# Reading a nanobody interface with FliW

The starting design is a nanobody (VHH) against the bacterial flagellar assembly factor FliW.

Target sequence: MSKTPLKGKVIGFEDYADYVLEDAFGEASPFRILSCNDASVSFIMANPFKIIDDYTFRIEDDLVNDLGLNGLGDVAVLCIVRYEGHTFFINLRSPLIINTARGVFIQTILQDEAYSVSVPFEMKKVE

Starting nanobody: QVQLVESGGGLVQPGGSLRLSCAASGSTSGIVIEGWYRQAPGEQRESVASMFGDFLIYYADSVKGRFTISRDNAKNTVALQMNSLKPEDTAVYYCHAYGQLPPGLIKYWGQGTQVTVSS

The two are predicted to dock like this:
Amino acid sequence: MSKTPLKGKVIGFEDYADYVLEDAFGEASPFRILSCNDASVSFIMANPFKIIDDYTFRIEDDLVNDLGLNGLGDVAVLCIVRYEGHTFFINLRSPLIINTARGVFIQTILQDEAYSVSVPFEMKKVE
Amino acid sequence: QVQLVESGGGLVQPGGSLRLSCAASGSTSGIVIEGWYRQAPGEQRESVASMFGDFLIYYADSVKGRFTISRDNAKNTVALQMNSLKPEDTAVYYCHAYGQLPPGLIKYWGQGTQVTVSS
Repeated sequence: MSKTPLKGKVIGFEDYADYVLEDAFGEASPFRILSCNDASVSFIMANPFKIIDDYTFRIEDDLVNDLGLNGLGDVAVLCIVRYEGHTFFINLRSPLIINTARGVFIQTILQDEAYSVSVPFEMKKVE
Repeated sequence: QVQLVESGGGLVQPGGSLRLSCAASGSTSGIVIEGWYRQAPGEQRESVASMFGDFLIYYADSVKGRFTISRDNAKNTVALQMNSLKPEDTAVYYCHAYGQLPPGLIKYWGQGTQVTVSS
């Protein structure tokens, strides 16, 4: 499994800044696991563009500068996923914006209220 | 807190079978991902099989068709049925689980159980 070191902070877990991003359920899977190096805390992450049709937003200039982005080729976007009550939920309002070349990320909060922190989606059951 | 205890390891001849079991205790209602990793001497720990609830099952290429992961919700256990064992399957096998800590997870590990495949 590929493991990518990332530095950044997750909202509500700001005491931690060192993470590893790992493939989950094979490379074709939309899921990754973001694991804290200094604690047992982890997050299920998913590429929202593979899960939600019509999801889009602009990365603001201050975020581009803070992350040191040199164009869209170095950027990845991941959103936190929860599983609750046999339903998956994805947080489309607070994506992680990742500079893949530098291994850093910022979790931002999108200001438009149309973005929800808890958007249900379905995965086909296996076994 | 969740505690994981593996059982079922041991010595077996090539071509043989073993069934590993992992019992989970404590506050287990929030467990969403469970699986098995293994580590041979001098090597990195590697994922063998994983389950995301009842939605996704993953197997490493080296074990596909030979190993089967399953869960018994009533007993709160997860098992790894290992068939057609090869010497290269020799390793310490670790149960792992992710329990919910919204918006994230906490990962738990078992102590490990030795599997040795030798003629």

Residues are numbered sequentially, without an antibody scheme. Every complex here is a model, and every binding outcome a prediction drawn from it.

The binder's CDR2 residues F52, F55 and L56 cover a hydrophobic patch that includes target F25, F31, Y83 and F88. CDR3 runs along a target strand, forming backbone hydrogen bonds with FliW's S40 and S42. Each variant is compared with the parent sequence, the best design so far.

## Variant 1

What does F55L+L56F+I57L do in CDR2?

Prediction: It ranks far lower, with no reliable pose. The parent's L56 nestles against target F25, F31 and M123, where a rigid ring may not fit, though the three mutations cannot be separated.

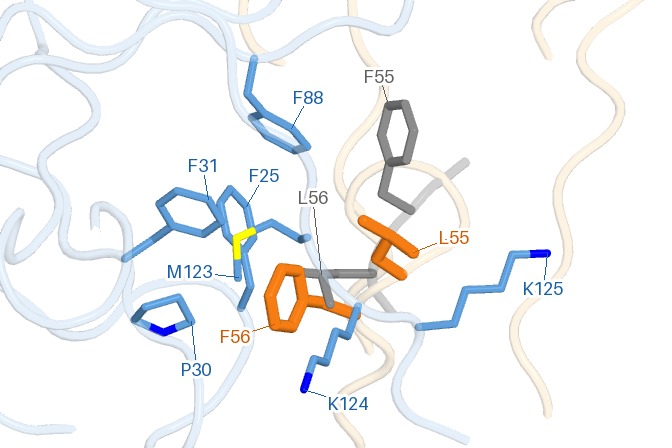
F55L and L56F near target F25, F31 and F88, with old side chains gray, new ones orange and target residues blue. Dashes in these pictures mark polar contacts in a single prediction; only those that persist from model to model count as bonds in the text.

## Variant 2

How does V32Y+F52V+I106S fare?

Prediction: It comes out far behind and finds no dependable placement. Valine may be too short to replace F52 against target F25, F31, I44 and F88, while tyrosine at binder position 32 could crowd target Y83.

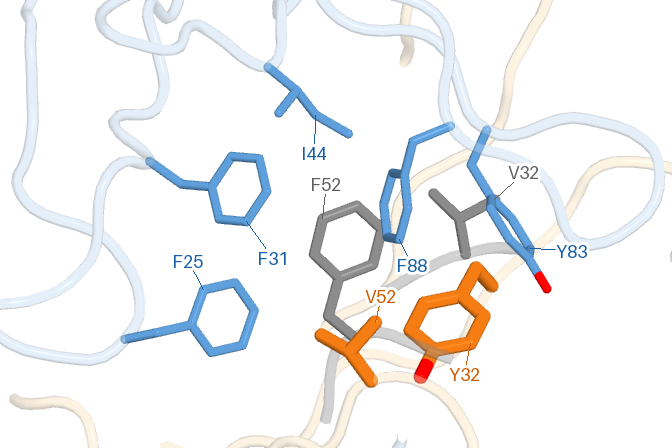
F52V and V32Y, overlaid on the parent's pose, near target F25, Y83 and F88.

## Variant 3

What follows from F52L+G53L in CDR2?

Prediction: Computed binding drops sharply, and the pose is uncertain. Binder G53 has no lasting target contact, but glycine permits backbone angles that leucine resists, so the loop's shape may suffer.

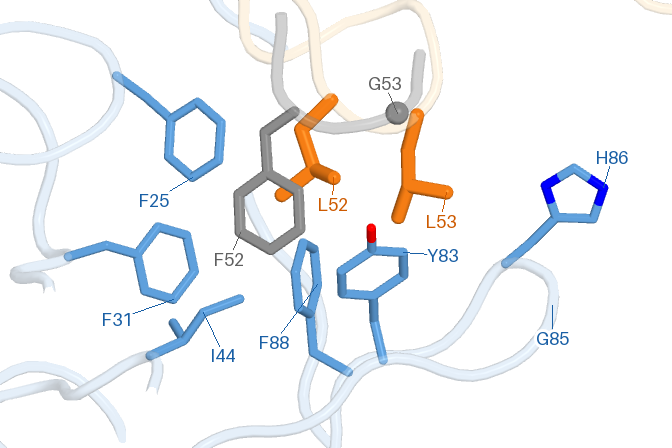
F52L and G53L near target F31, Y83 and F88.

## Variant 4

What does Y98R+G104A+K107G do in CDR3?

Prediction: The modelled interface improves greatly, making this the parent sequence. Y98 lay against target I33 and S42; arginine instead hydrogen-bonds to S42. A104 adds a methyl against target F13 and F43, which glycine hardly reached, and G107 keeps the backbone bond to target S40. Any of these could contribute.

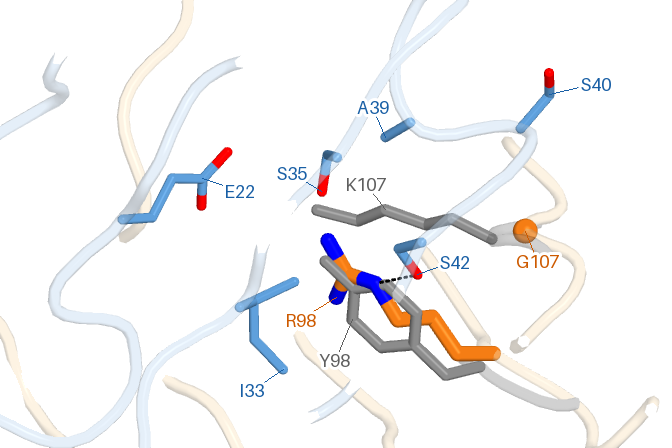
Y98R and K107G near target I33, S40 and S42.

## Variant 5

How do the aromatics of D54F+Q100W fare?

Prediction: The variant falls far behind, without a trustworthy pose. The parent's D54 forms a salt bridge with target K125, and Q100 bonds to the backbone of target Y83. Large rings may fit poorly at either polar site.

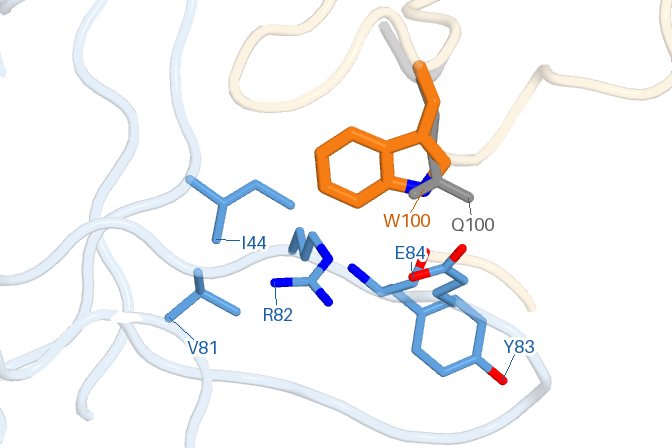
Q100W near target R82, Y83 and E84.

## Variant 6

What happens with F55L+G107Y?

Prediction: It ranks much lower, and no convincing complex forms. The parent's G107 bonds to the backbone of target S40, where tyrosine might obstruct the close approach. F55L also trims a ring that touches target Y83 and F88.

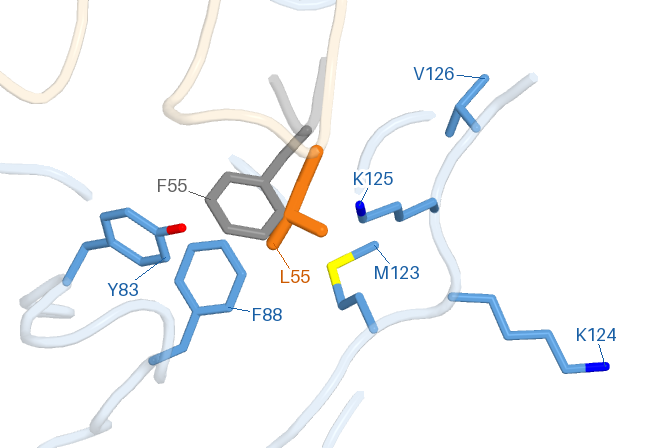
F55L near target Y83, F88 and M123.

## Variant 7

And F55L alone?

Prediction: Computed binding goes up, and this becomes the parent sequence. Leucine keeps target Y83, F88 and M123 but releases K125, and binder D54 loses its salt bridge. Binder L56 gains target M123 and V126, suggesting a better-seated loop. This points to G107Y as the trouble in variant 6.

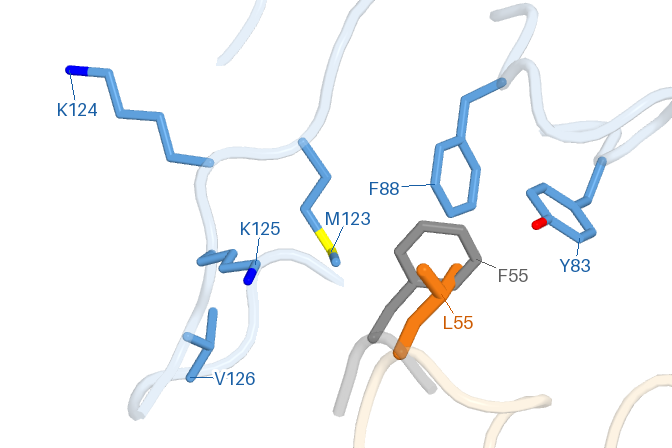
F55L beside target Y83, F88, M123 and K125.

## Variant 8

Where does L56F+P103L+G107L land?

Prediction: Far behind, with its placement unresolved. Bulk is added at binder positions 56, beside target F31, and 107, beside target S40, while the proline touching target F13 goes. Crowding is plausible, but its source is unclear.

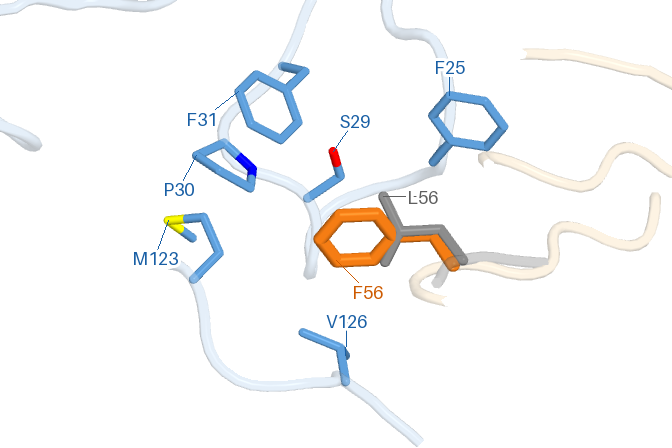
L56F near target F25, F31 and M123.

## Variant 9

What comes of S50A+R98Y+L105N?

Prediction: The modelled interface deteriorates badly, and the pose shifts. A50 meets target F25, but Y98 trades arginine's bond with target S42 for contact with Y83. N105 loses leucine's backbone bond to target S42 and its hold on I44, suggesting that CDR3 has slipped.

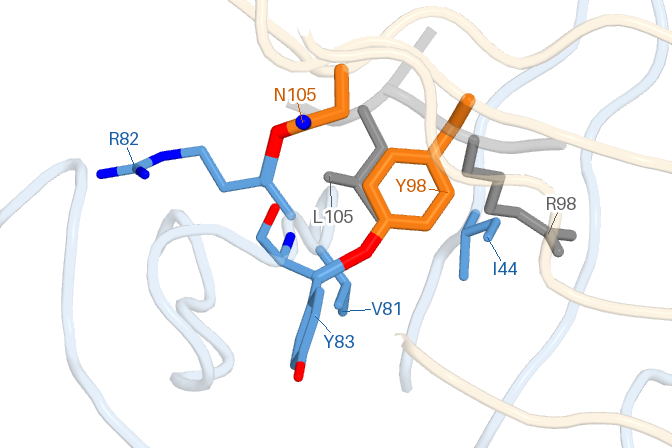
L105N and R98Y near target I44, R82 and Y83, with the old binder overlaid on the new pose.

## Variant 10

How does A104M+L105K+G107S affect CDR3?

Prediction: Computed binding falls steeply, leaving no credible pose. Methionine may overfill alanine's space by target F13 and F43, and lysine brings charge to hydrophobic target I44. Serine's part at binder position 107 is unknown.

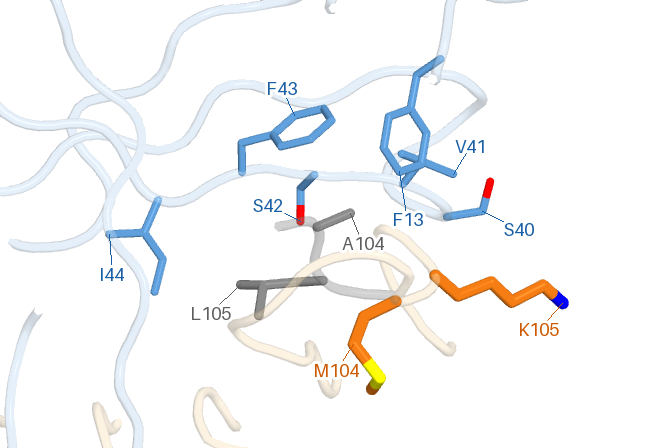
A104M and L105K, overlaid on the parent's pose, near target F13, F43 and I44.

## Variant 11

What about I57T+P102G, in CDR2 and CDR3?

Prediction: It comes out ahead and is carried forward. T57 only grazes target F25, and G102 gives up proline's packing on target R82. Binder Q100 now rests on R82, while R98 gains a bond to target S35. Added flexibility may let CDR3 settle, though neither mutation is tested alone.

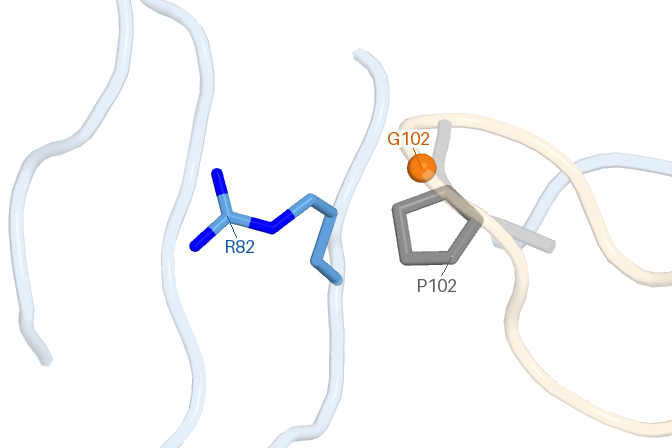
P102G beside target R82.

## Variant 12

What does L56Y+G102N+L105N do?

Prediction: It ranks far lower. Y56 keeps target F25 but loses F31 and M123, and N102, like glycine, hardly touches FliW. N105 adds hydrogen bonds to target S42, evidently too little to offset the changes, which include binder R98 losing target S35.

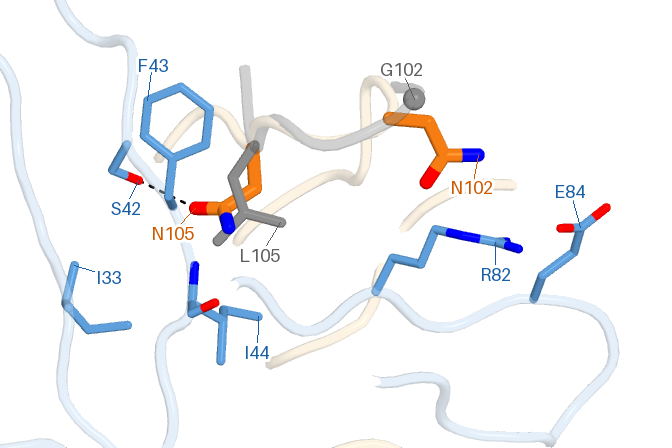
L105N and G102N near target S42, I44 and R82.

## Variant 13

How does F52I+Q100Y compare?

Prediction: The modelled interface deteriorates greatly. Y100 preserves glutamine's contacts with target R82 and Y83, whereas I52 loses target F31 and I44. Branched isoleucine may fill the patch poorly, although tyrosine could share the cost.

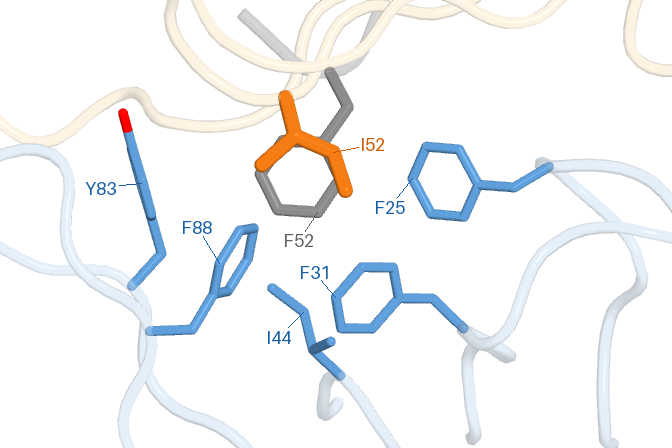
F52I near target F25, F31, I44 and F88.

## Variant 14

What results from F52Q+Y58M+L105F?

Prediction: It finishes far behind, with no settled pose. Q52 brings a polar amide into the hydrophobic patch, M58 removes a ring from target F25, and F105 may crowd target S42 and I44.

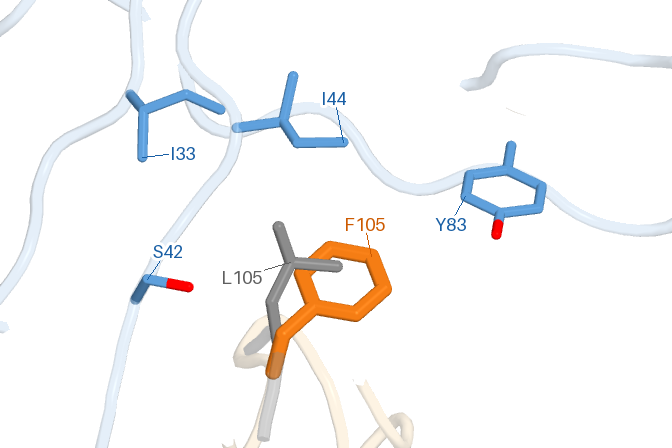
L105F near target I33, S42 and I44.

## Variant 15

How does L56I+Y58N+P103I fare?

Prediction: Computed binding goes down. I56 keeps leucine's partners, N58 bonds to the backbone of target A24, and I103 reaches beyond target F13 to F43, I80 and R82. Binder R98 swaps target S35 for a salt bridge with E22. These contacts do not clearly explain the decline.

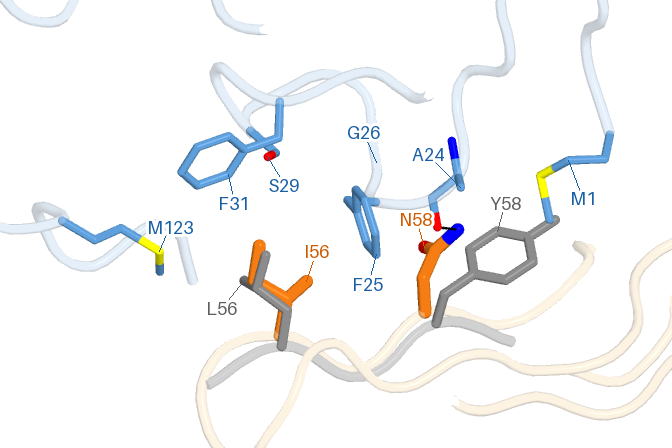
Y58N and L56I near target A24, F25 and F31.

## Variant 16

And Y58N by itself?

Prediction: It ranks about level, so the parent sequence stays. Asparagine loses target M1, still touches F25 and bonds to the A24 backbone, apparently an even trade. Variant 15's decline therefore probably involves L56I or P103I.

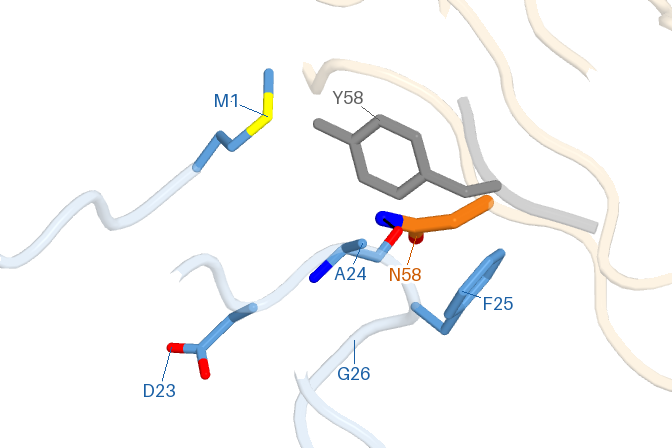
Y58N near target M1, A24 and F25.

## Variant 17

What does F52L do alone?

Prediction: Computed binding is essentially unchanged, and the parent is kept. Leucine holds target F25, F31 and F88 but loses Y83 and I44; binder I33 picks up the latter. A ring seems optional here, casting suspicion on G53L in variant 3.

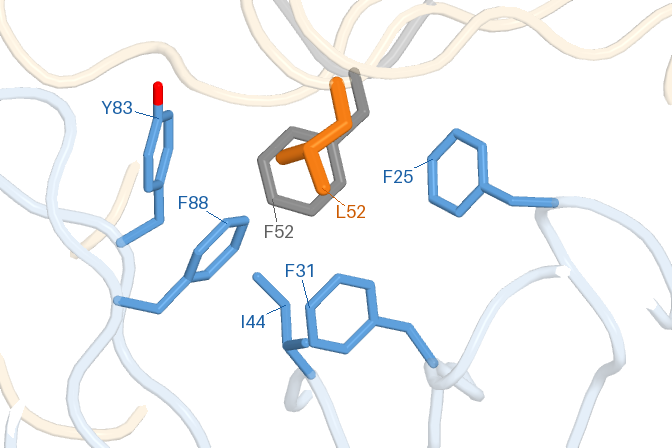
F52L near target F25, F31 and F88.

## Variant 18

What is the effect of I33V in CDR1?

Prediction: It comes out behind. Valine still touches target F25, so no lost partner explains this; being a carbon shorter, it may pack less snugly.

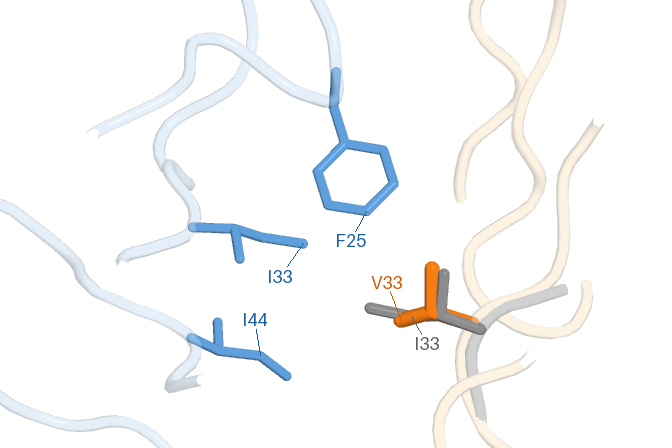
Binder I33V near target F25, I33 and I44.

## What FliW wants from a binder

Variant 11 is the best overall. It carries F55L+I57T+Y98R+P102G+G104A+K107G and ranks far above the start, with a confidently modelled interface.

Final nanobody: QVQLVESGGGLVQPGGSLRLSCAASGSTSGIVIEGWYRQAPGEQRESVASMFGDLLTYYADSVKGRFTISRDNAKNTVALQMNSLKPEDTAVYYCHARGQLGPALIGYWGQGTQVTVSS

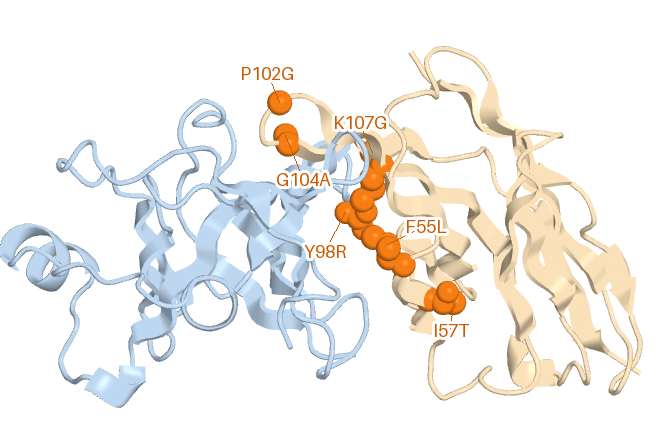
The final complex, with FliW pale blue, the nanobody pale orange and the changed side chains as orange spheres.

The predictions favor well-fitted hydrophobic side chains over target F25, F31, Y83 and F88: binder I33 rather than valine, phenylalanine or leucine at 52, and leucine at 55 and 56. Binder position 58 accepts tyrosine or asparagine.

In CDR3, they favor backbone pairing of L105 and G107 with target S42 and S40. The best design also has R98 bonding to target S35 and S42, Q100 bonding to the target Y83 backbone, flexible G102, and small A104 against target F13 and F43.

The predictions discourage replacing binder G53 or L105, rings at 56, and bulk at 107, although that evidence comes from combined mutations. Extra hydrogen bonds or salt bridges do not by themselves ensure better computed binding.